Scientist: An isoleucine on one of the target's strands meets our starting nanobody through both packing and a backbone hydrogen bond. The target is an antibiotic biosynthesis monooxygenase domain protein from Syntrophotalea.

Its sequence is: MALTVVAKFVAKAGKEEELKKEFLERIEPTRAEPGCISYELHQDIDNPAIMVFLENWKSKEDLEKHLAMPYLQSLLGLVGDMCAEPPEIRMATKIA

The starting nanobody is: EVQLVESGGGLVQAGGSLRLSCVASGILVEKGQMAWYRQPPGNERDWVATIFLLAIFYADSVKGRFTVSRDNAKNTLYLQMNSLEPEDTATYYCWDGNNKIWGQGTLVTVSS

Colleague: The structures and outcomes here all come from prediction, with nothing measured. Numbering runs sequentially along each chain, without an antibody scheme. The binder's Gln33 hydrogen-bonds to that isoleucine, Ile89, while its Phe52 and Phe57 pack between the strand and helical target residues.

Scientist: Each variant builds on the best design so far, the incumbent. Which binds more tightly, G32D/F52L or the starting design?

Colleague: The starting design is predicted to. The binder's Phe52, in CDR2, lies against target Leu63, Leu67, Ile89 and Met91, whereas leucine keeps only Ile89. Asp32 in CDR1 also loses glycine's faint contact with target Met91. The missing ring is the likelier cause.

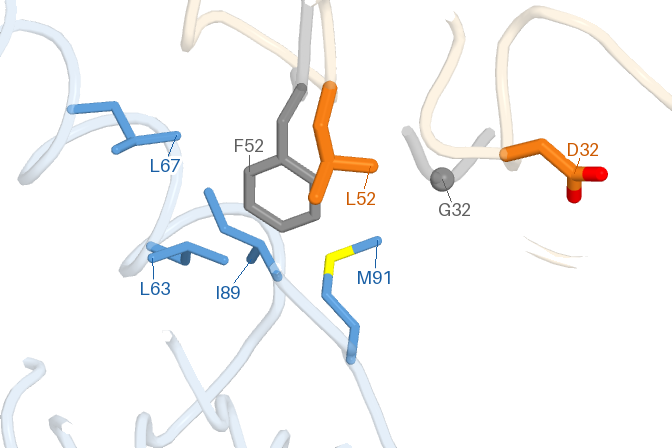
F52L and G32D near target Leu63, Leu67, Ile89 and Met91, with old side chains gray, new ones orange and target residues blue. Each close-up shows one of several predicted models, with close polar atoms joined by dashes; the text goes by what most predictions agree on, which may be fewer bonds.

Scientist: Does K31E/I56L/G97L strengthen or weaken the complex?

Colleague: Neither, by prediction, so the starting design stays. The binder's Glu31, Leu56 and Leu97 merely graze target Met91, Leu76 and Pro87, respectively, replacing residues that also contribute little contact.

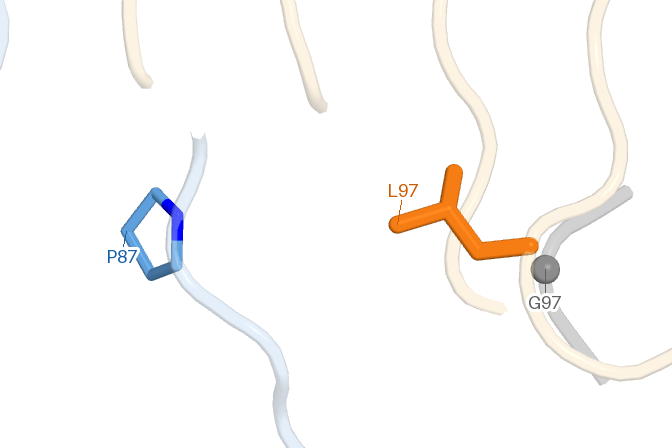
G97L near target Pro87.

Scientist: Does Q33I/F52Y/N98W show enhanced affinity?

Colleague: No, predicted affinity is greatly diminished. Isoleucine cannot make the side-chain hydrogen bonds from binder Gln33 to the backbone of target Pro87 and Ile89. But the variant's placement is too uncertain to read new contacts or single out a substitution.

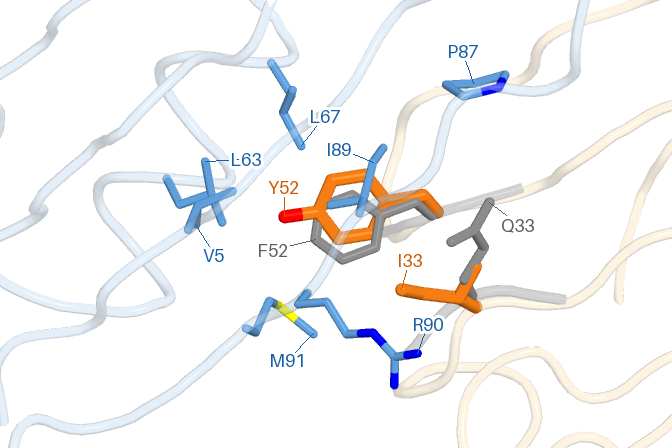
F52Y and Q33I with target Leu63, Leu67, Pro87, Ile89 and Met91.

Scientist: Suppose I claim K31E/Q33E is a better binder. Do you agree?

Colleague: Agreed, it is predicted to bind better and becomes the incumbent. In CDR1, Glu31 forms a salt bridge with target Lys60, where lysine has no steady partner. Glu33 keeps the bond to target Ile89, loses that to Pro87 and rests against Glu88. The earlier K31E variant lacks both the bridge and the gain, so context seems to matter.

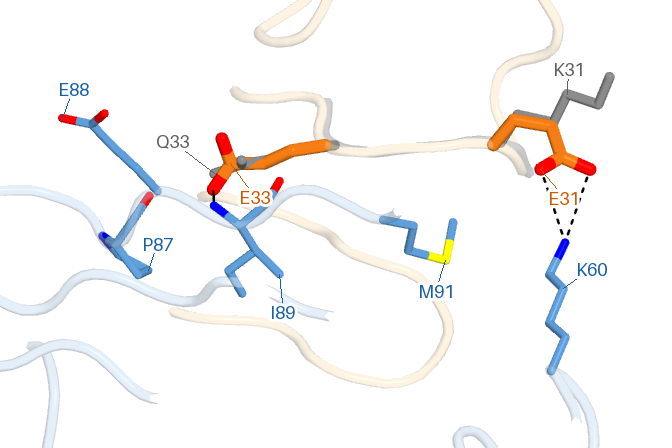
Q33E and K31E near target Lys60, Pro87, Glu88 and Ile89.

Scientist: Does E30A/F52Y/K100R give better affinity than the incumbent has?

Colleague: No, much poorer predicted affinity. Binder Tyr52 retains target Ile89 and Met91 but loses Leu63 and Leu67, perhaps because its hydroxyl suits this hydrophobic patch badly. The other substitutions remove light contacts with target Lys60 and Arg90.

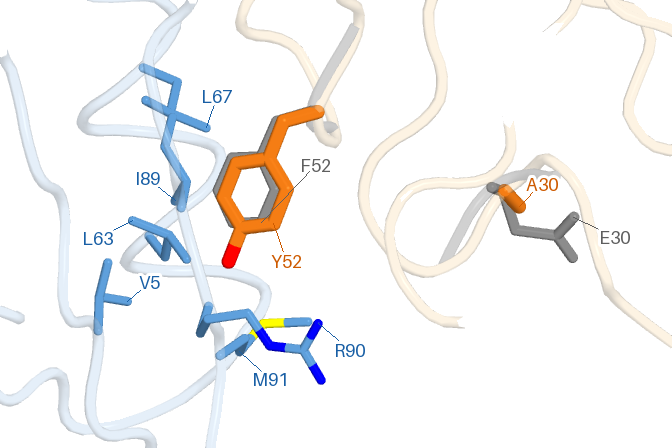
F52Y and E30A with target Leu63, Leu67, Ile89 and Met91.

Scientist: Is E30G/L54I/G97L likely to reinforce the interaction?

Colleague: Yes, reinforcement is predicted, and all three carry forward. Ile54 in CDR2 trades target Glu64 for Leu67 and Ala68, more natural partners for a hydrocarbon. Leu97 in CDR3 meets target Glu88, giving up glycine's backbone bond to Arg90. Binder position 30 still just brushes target Lys60. Better packing may explain the gain, but no substitution is isolated.

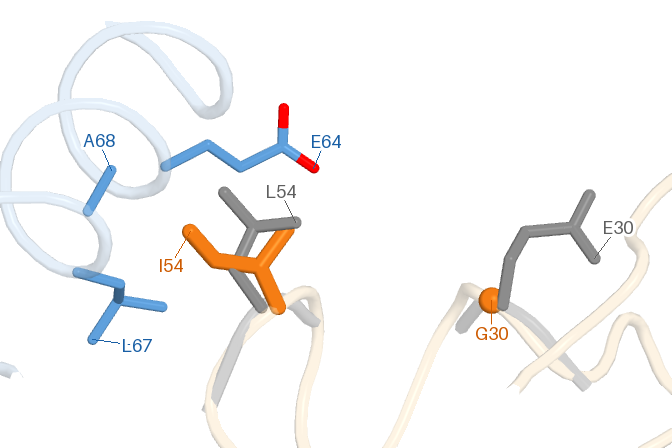
L54I and E30G with target Glu64, Leu67 and Ala68.

Scientist: Compare I54A/F57L with the incumbent: which binds more tightly?

Colleague: The incumbent, as modelled. Both CDR2 side chains shrink: Ala54 loses target Ala68, and Leu57 keeps target Leu76, Val79 and Pro87 but no longer reaches Ile89. Thinner packing probably accounts for it.

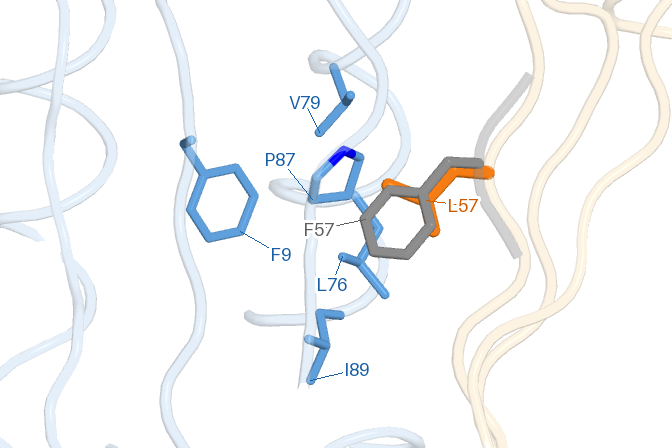
F57L near target Leu76, Val79, Pro87 and Ile89.

Scientist: Does I56L/K100R strengthen or weaken the complex?

Colleague: It strengthens the predicted complex and becomes the incumbent. The substituted residues don't explain why: binder Leu56 skims target Leu76 as isoleucine does, and Arg100 brings a like charge near target Arg90. The benefit may be indirect, since binder Leu97 gains packing and a backbone hydrogen bond with that arginine.

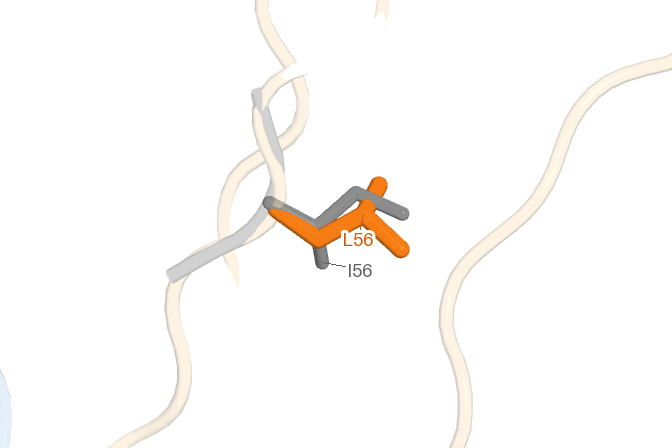
I56L, with no target residue close enough to draw.

Scientist: Does G30D/F52Y enhance affinity?

Colleague: No, computed affinity is diminished. Binder Asp30 gains a backbone hydrogen bond with target Lys60, but Tyr52 loses target Leu63, and Leu97 loses its bond to target Arg90. Again the hydroxyl may be unwelcome.

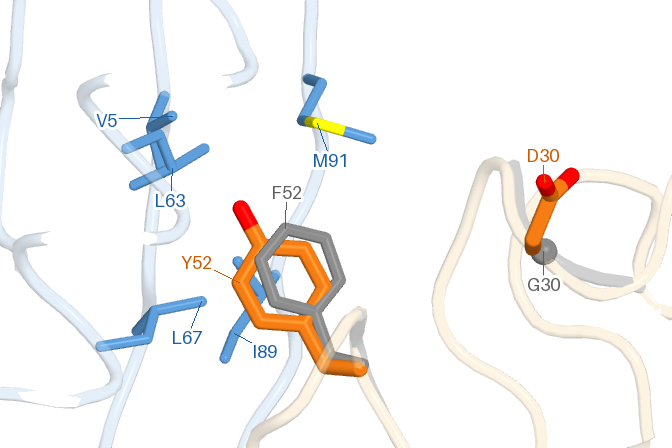
F52Y and G30D with target Leu63, Leu67, Ile89 and Met91.

Scientist: Claim: E33N/L53F binds better than the incumbent. Agree or disagree?

Colleague: Disagree; it is predicted to bind far worse. Binder Asn33 preserves the bond to target Ile89, but Phe53 loses leucine's contact with target Met91, and Leu97 leaves target Glu88 and Arg90. Either the shorter side chain or the bulkier one could disturb the fit.

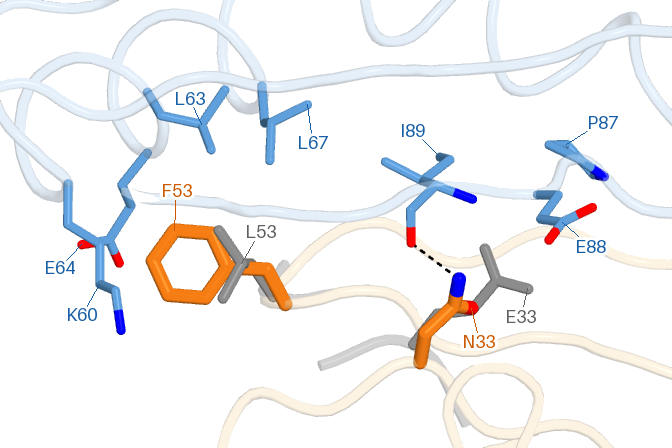
L53F and E33N near target Lys60, Leu63, Glu64, Leu67 and Ile89.

Scientist: Does F52W/L97Y give better affinity?

Colleague: No, poorer affinity is expected. Binder Trp52 keeps phenylalanine's partners and adds target Val5. However, Tyr97 gives up leucine's hold on target Glu88 and Arg90, only grazing Pro86 and Pro87. That loss may outweigh anything the larger ring offers.

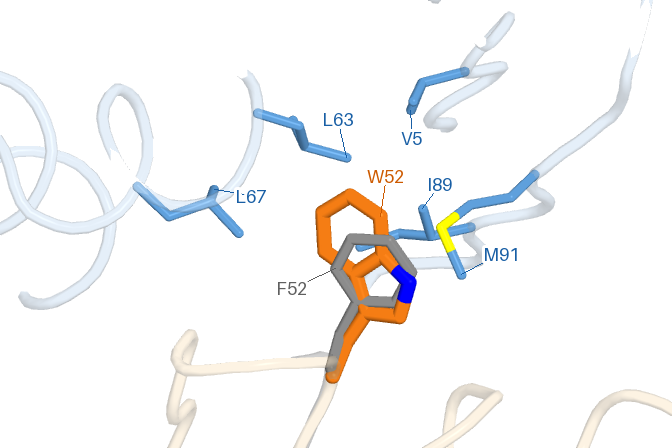
F52W near target Val5, Leu63, Leu67, Ile89 and Met91.

Scientist: Is the interaction likely to be reinforced by L56Y/L97T?

Colleague: No, the prediction has it undermined. Binder Tyr56 loses the slight touch on target Leu76, and Thr97 scarcely reaches target Glu88 and Arg90. Binder Asn98 takes over packing and backbone bonding with that arginine, apparently without compensating fully.

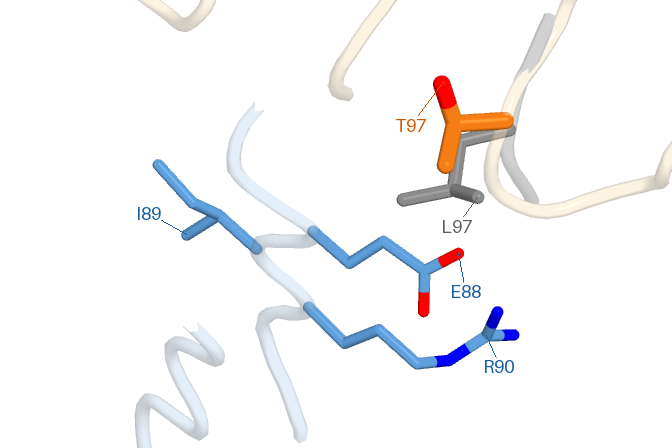
L97T near target Glu88, Ile89 and Arg90.

Scientist: Which binds more tightly, E31Y/E33V or the incumbent?

Colleague: The incumbent, by a wide predicted margin. Binder Tyr31 forfeits the salt bridge to target Lys60, while Val33 leans on target Ile89 without hydrogen-bonding to it. Removing these polar anchors together is probably costly.

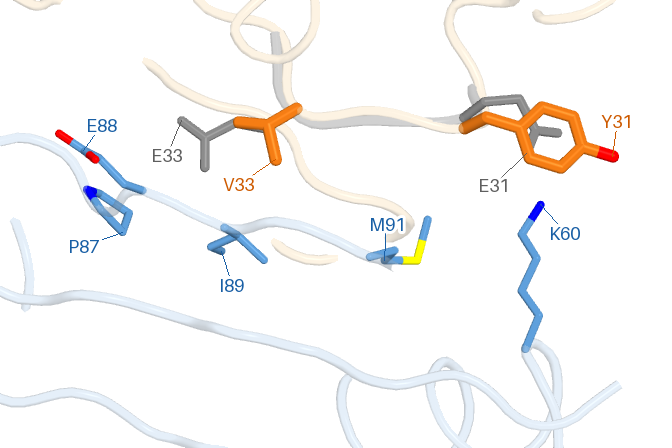
E33V and E31Y near target Lys60, Ile89 and Met91.

Scientist: Does L53F/Y58W/N98V strengthen or weaken the complex?

Colleague: It greatly weakens the modelled complex. Binder Phe53 keeps leucine's partners, and position 58 remains marginal to target Gly80. Binder Val98 replaces asparagine's hydrogen bond to target Arg90 with a backbone one, and Leu97 stops packing there. These modest changes don't fully explain so large a drop.

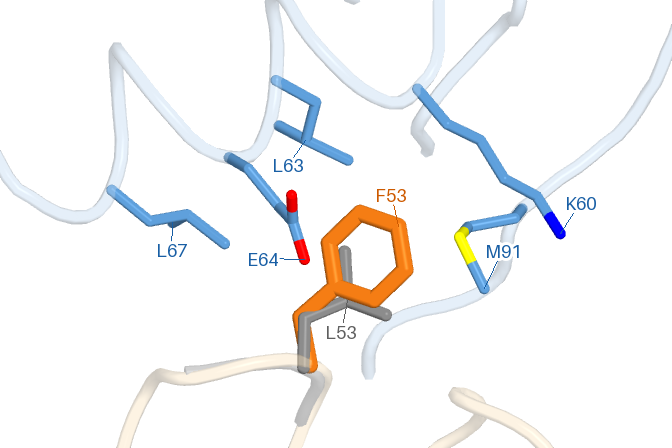
L53F near target Lys60, Leu63, Glu64, Leu67 and Met91.

Scientist: Does E33W/I54K show enhanced affinity?

Colleague: No, predicted affinity falls sharply. Binder Trp33 trades the backbone bond for packing against target Leu76, Pro87 and Ile89, and Lys54 leaves target Leu67 and Ala68 for Glu64. The binder shifts, perhaps to accommodate tryptophan, and its Phe57 loses target Val79 and Pro87.

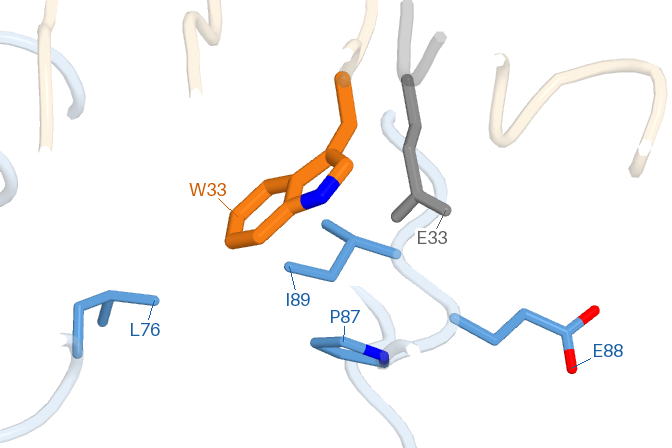
E33W near target Leu76, Pro87, Glu88 and Ile89.

Scientist: Would you agree that E31W/F52I is a better binder?

Colleague: No, it is expected to bind worse. Binder Trp31 lies against target Leu3, Lys60 and Met91 but cannot form the salt bridge, while Ile52 falls short of target Leu63 and Leu67. Either loss could matter.

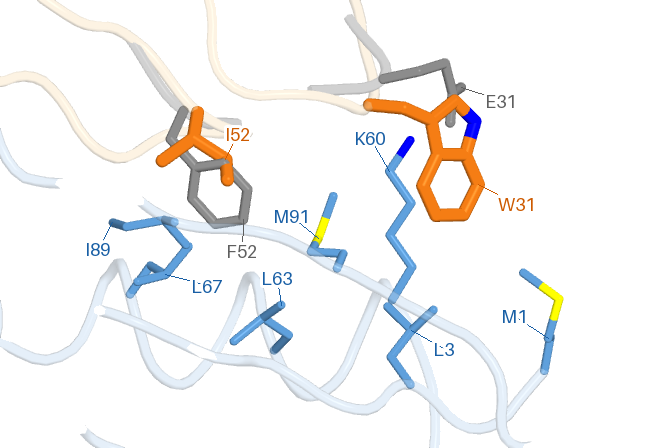
F52I and E31W near target Leu3, Lys60, Leu63, Leu67 and Met91.

Scientist: Which design is best overall?

Colleague: The one carrying E30G/K31E/Q33E/L54I/I56L/G97L/K100R. It is predicted to bind far better than the start, with a confidently modelled interface.

Its sequence is: EVQLVESGGGLVQAGGSLRLSCVASGILVGEGEMAWYRQPPGNERDWVATIFLIALFYADSVKGRFTVSRDNAKNTLYLQMNSLEPEDTATYYCWDLNNRIWGQGTLVTVSS

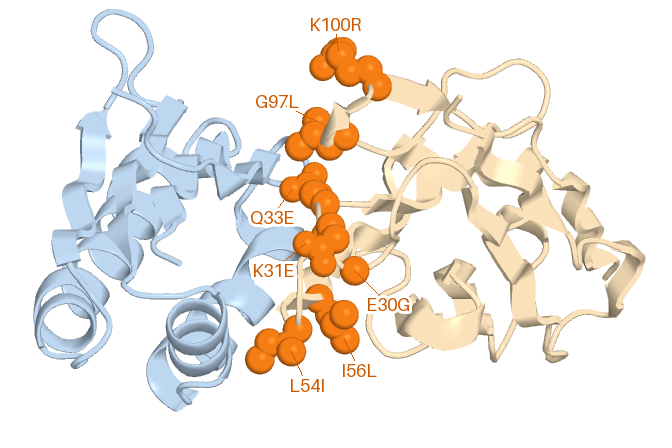
The final complex, with the target pale blue, the binder pale orange and side chains that differ from the start as orange spheres.

Scientist: What does this target want from a binder?

Colleague: Substitutions come in groups here, so individual preferences are inferences. The predictions favor a hydrophobic CDR2: Phe52 spanning target Leu63, Leu67, Ile89 and Met91; Leu53 and Ile54 along the helix around target Leu67; and Phe57 reaching from target Leu76 to Ile89. Around that core, they favor binder Glu31 opposite target Lys60, Glu33 bonding to the backbone of target Ile89, and Leu97 and Asn98 against target Arg90.

They disfavor variants with tyrosine or smaller aliphatic residues at binder position 52, phenylalanine at 53, or trimmed side chains at 54 and 57. They also argue against hydrophobic residues at 33, aromatics in place of the charge at 31, and tyrosine or threonine at 97.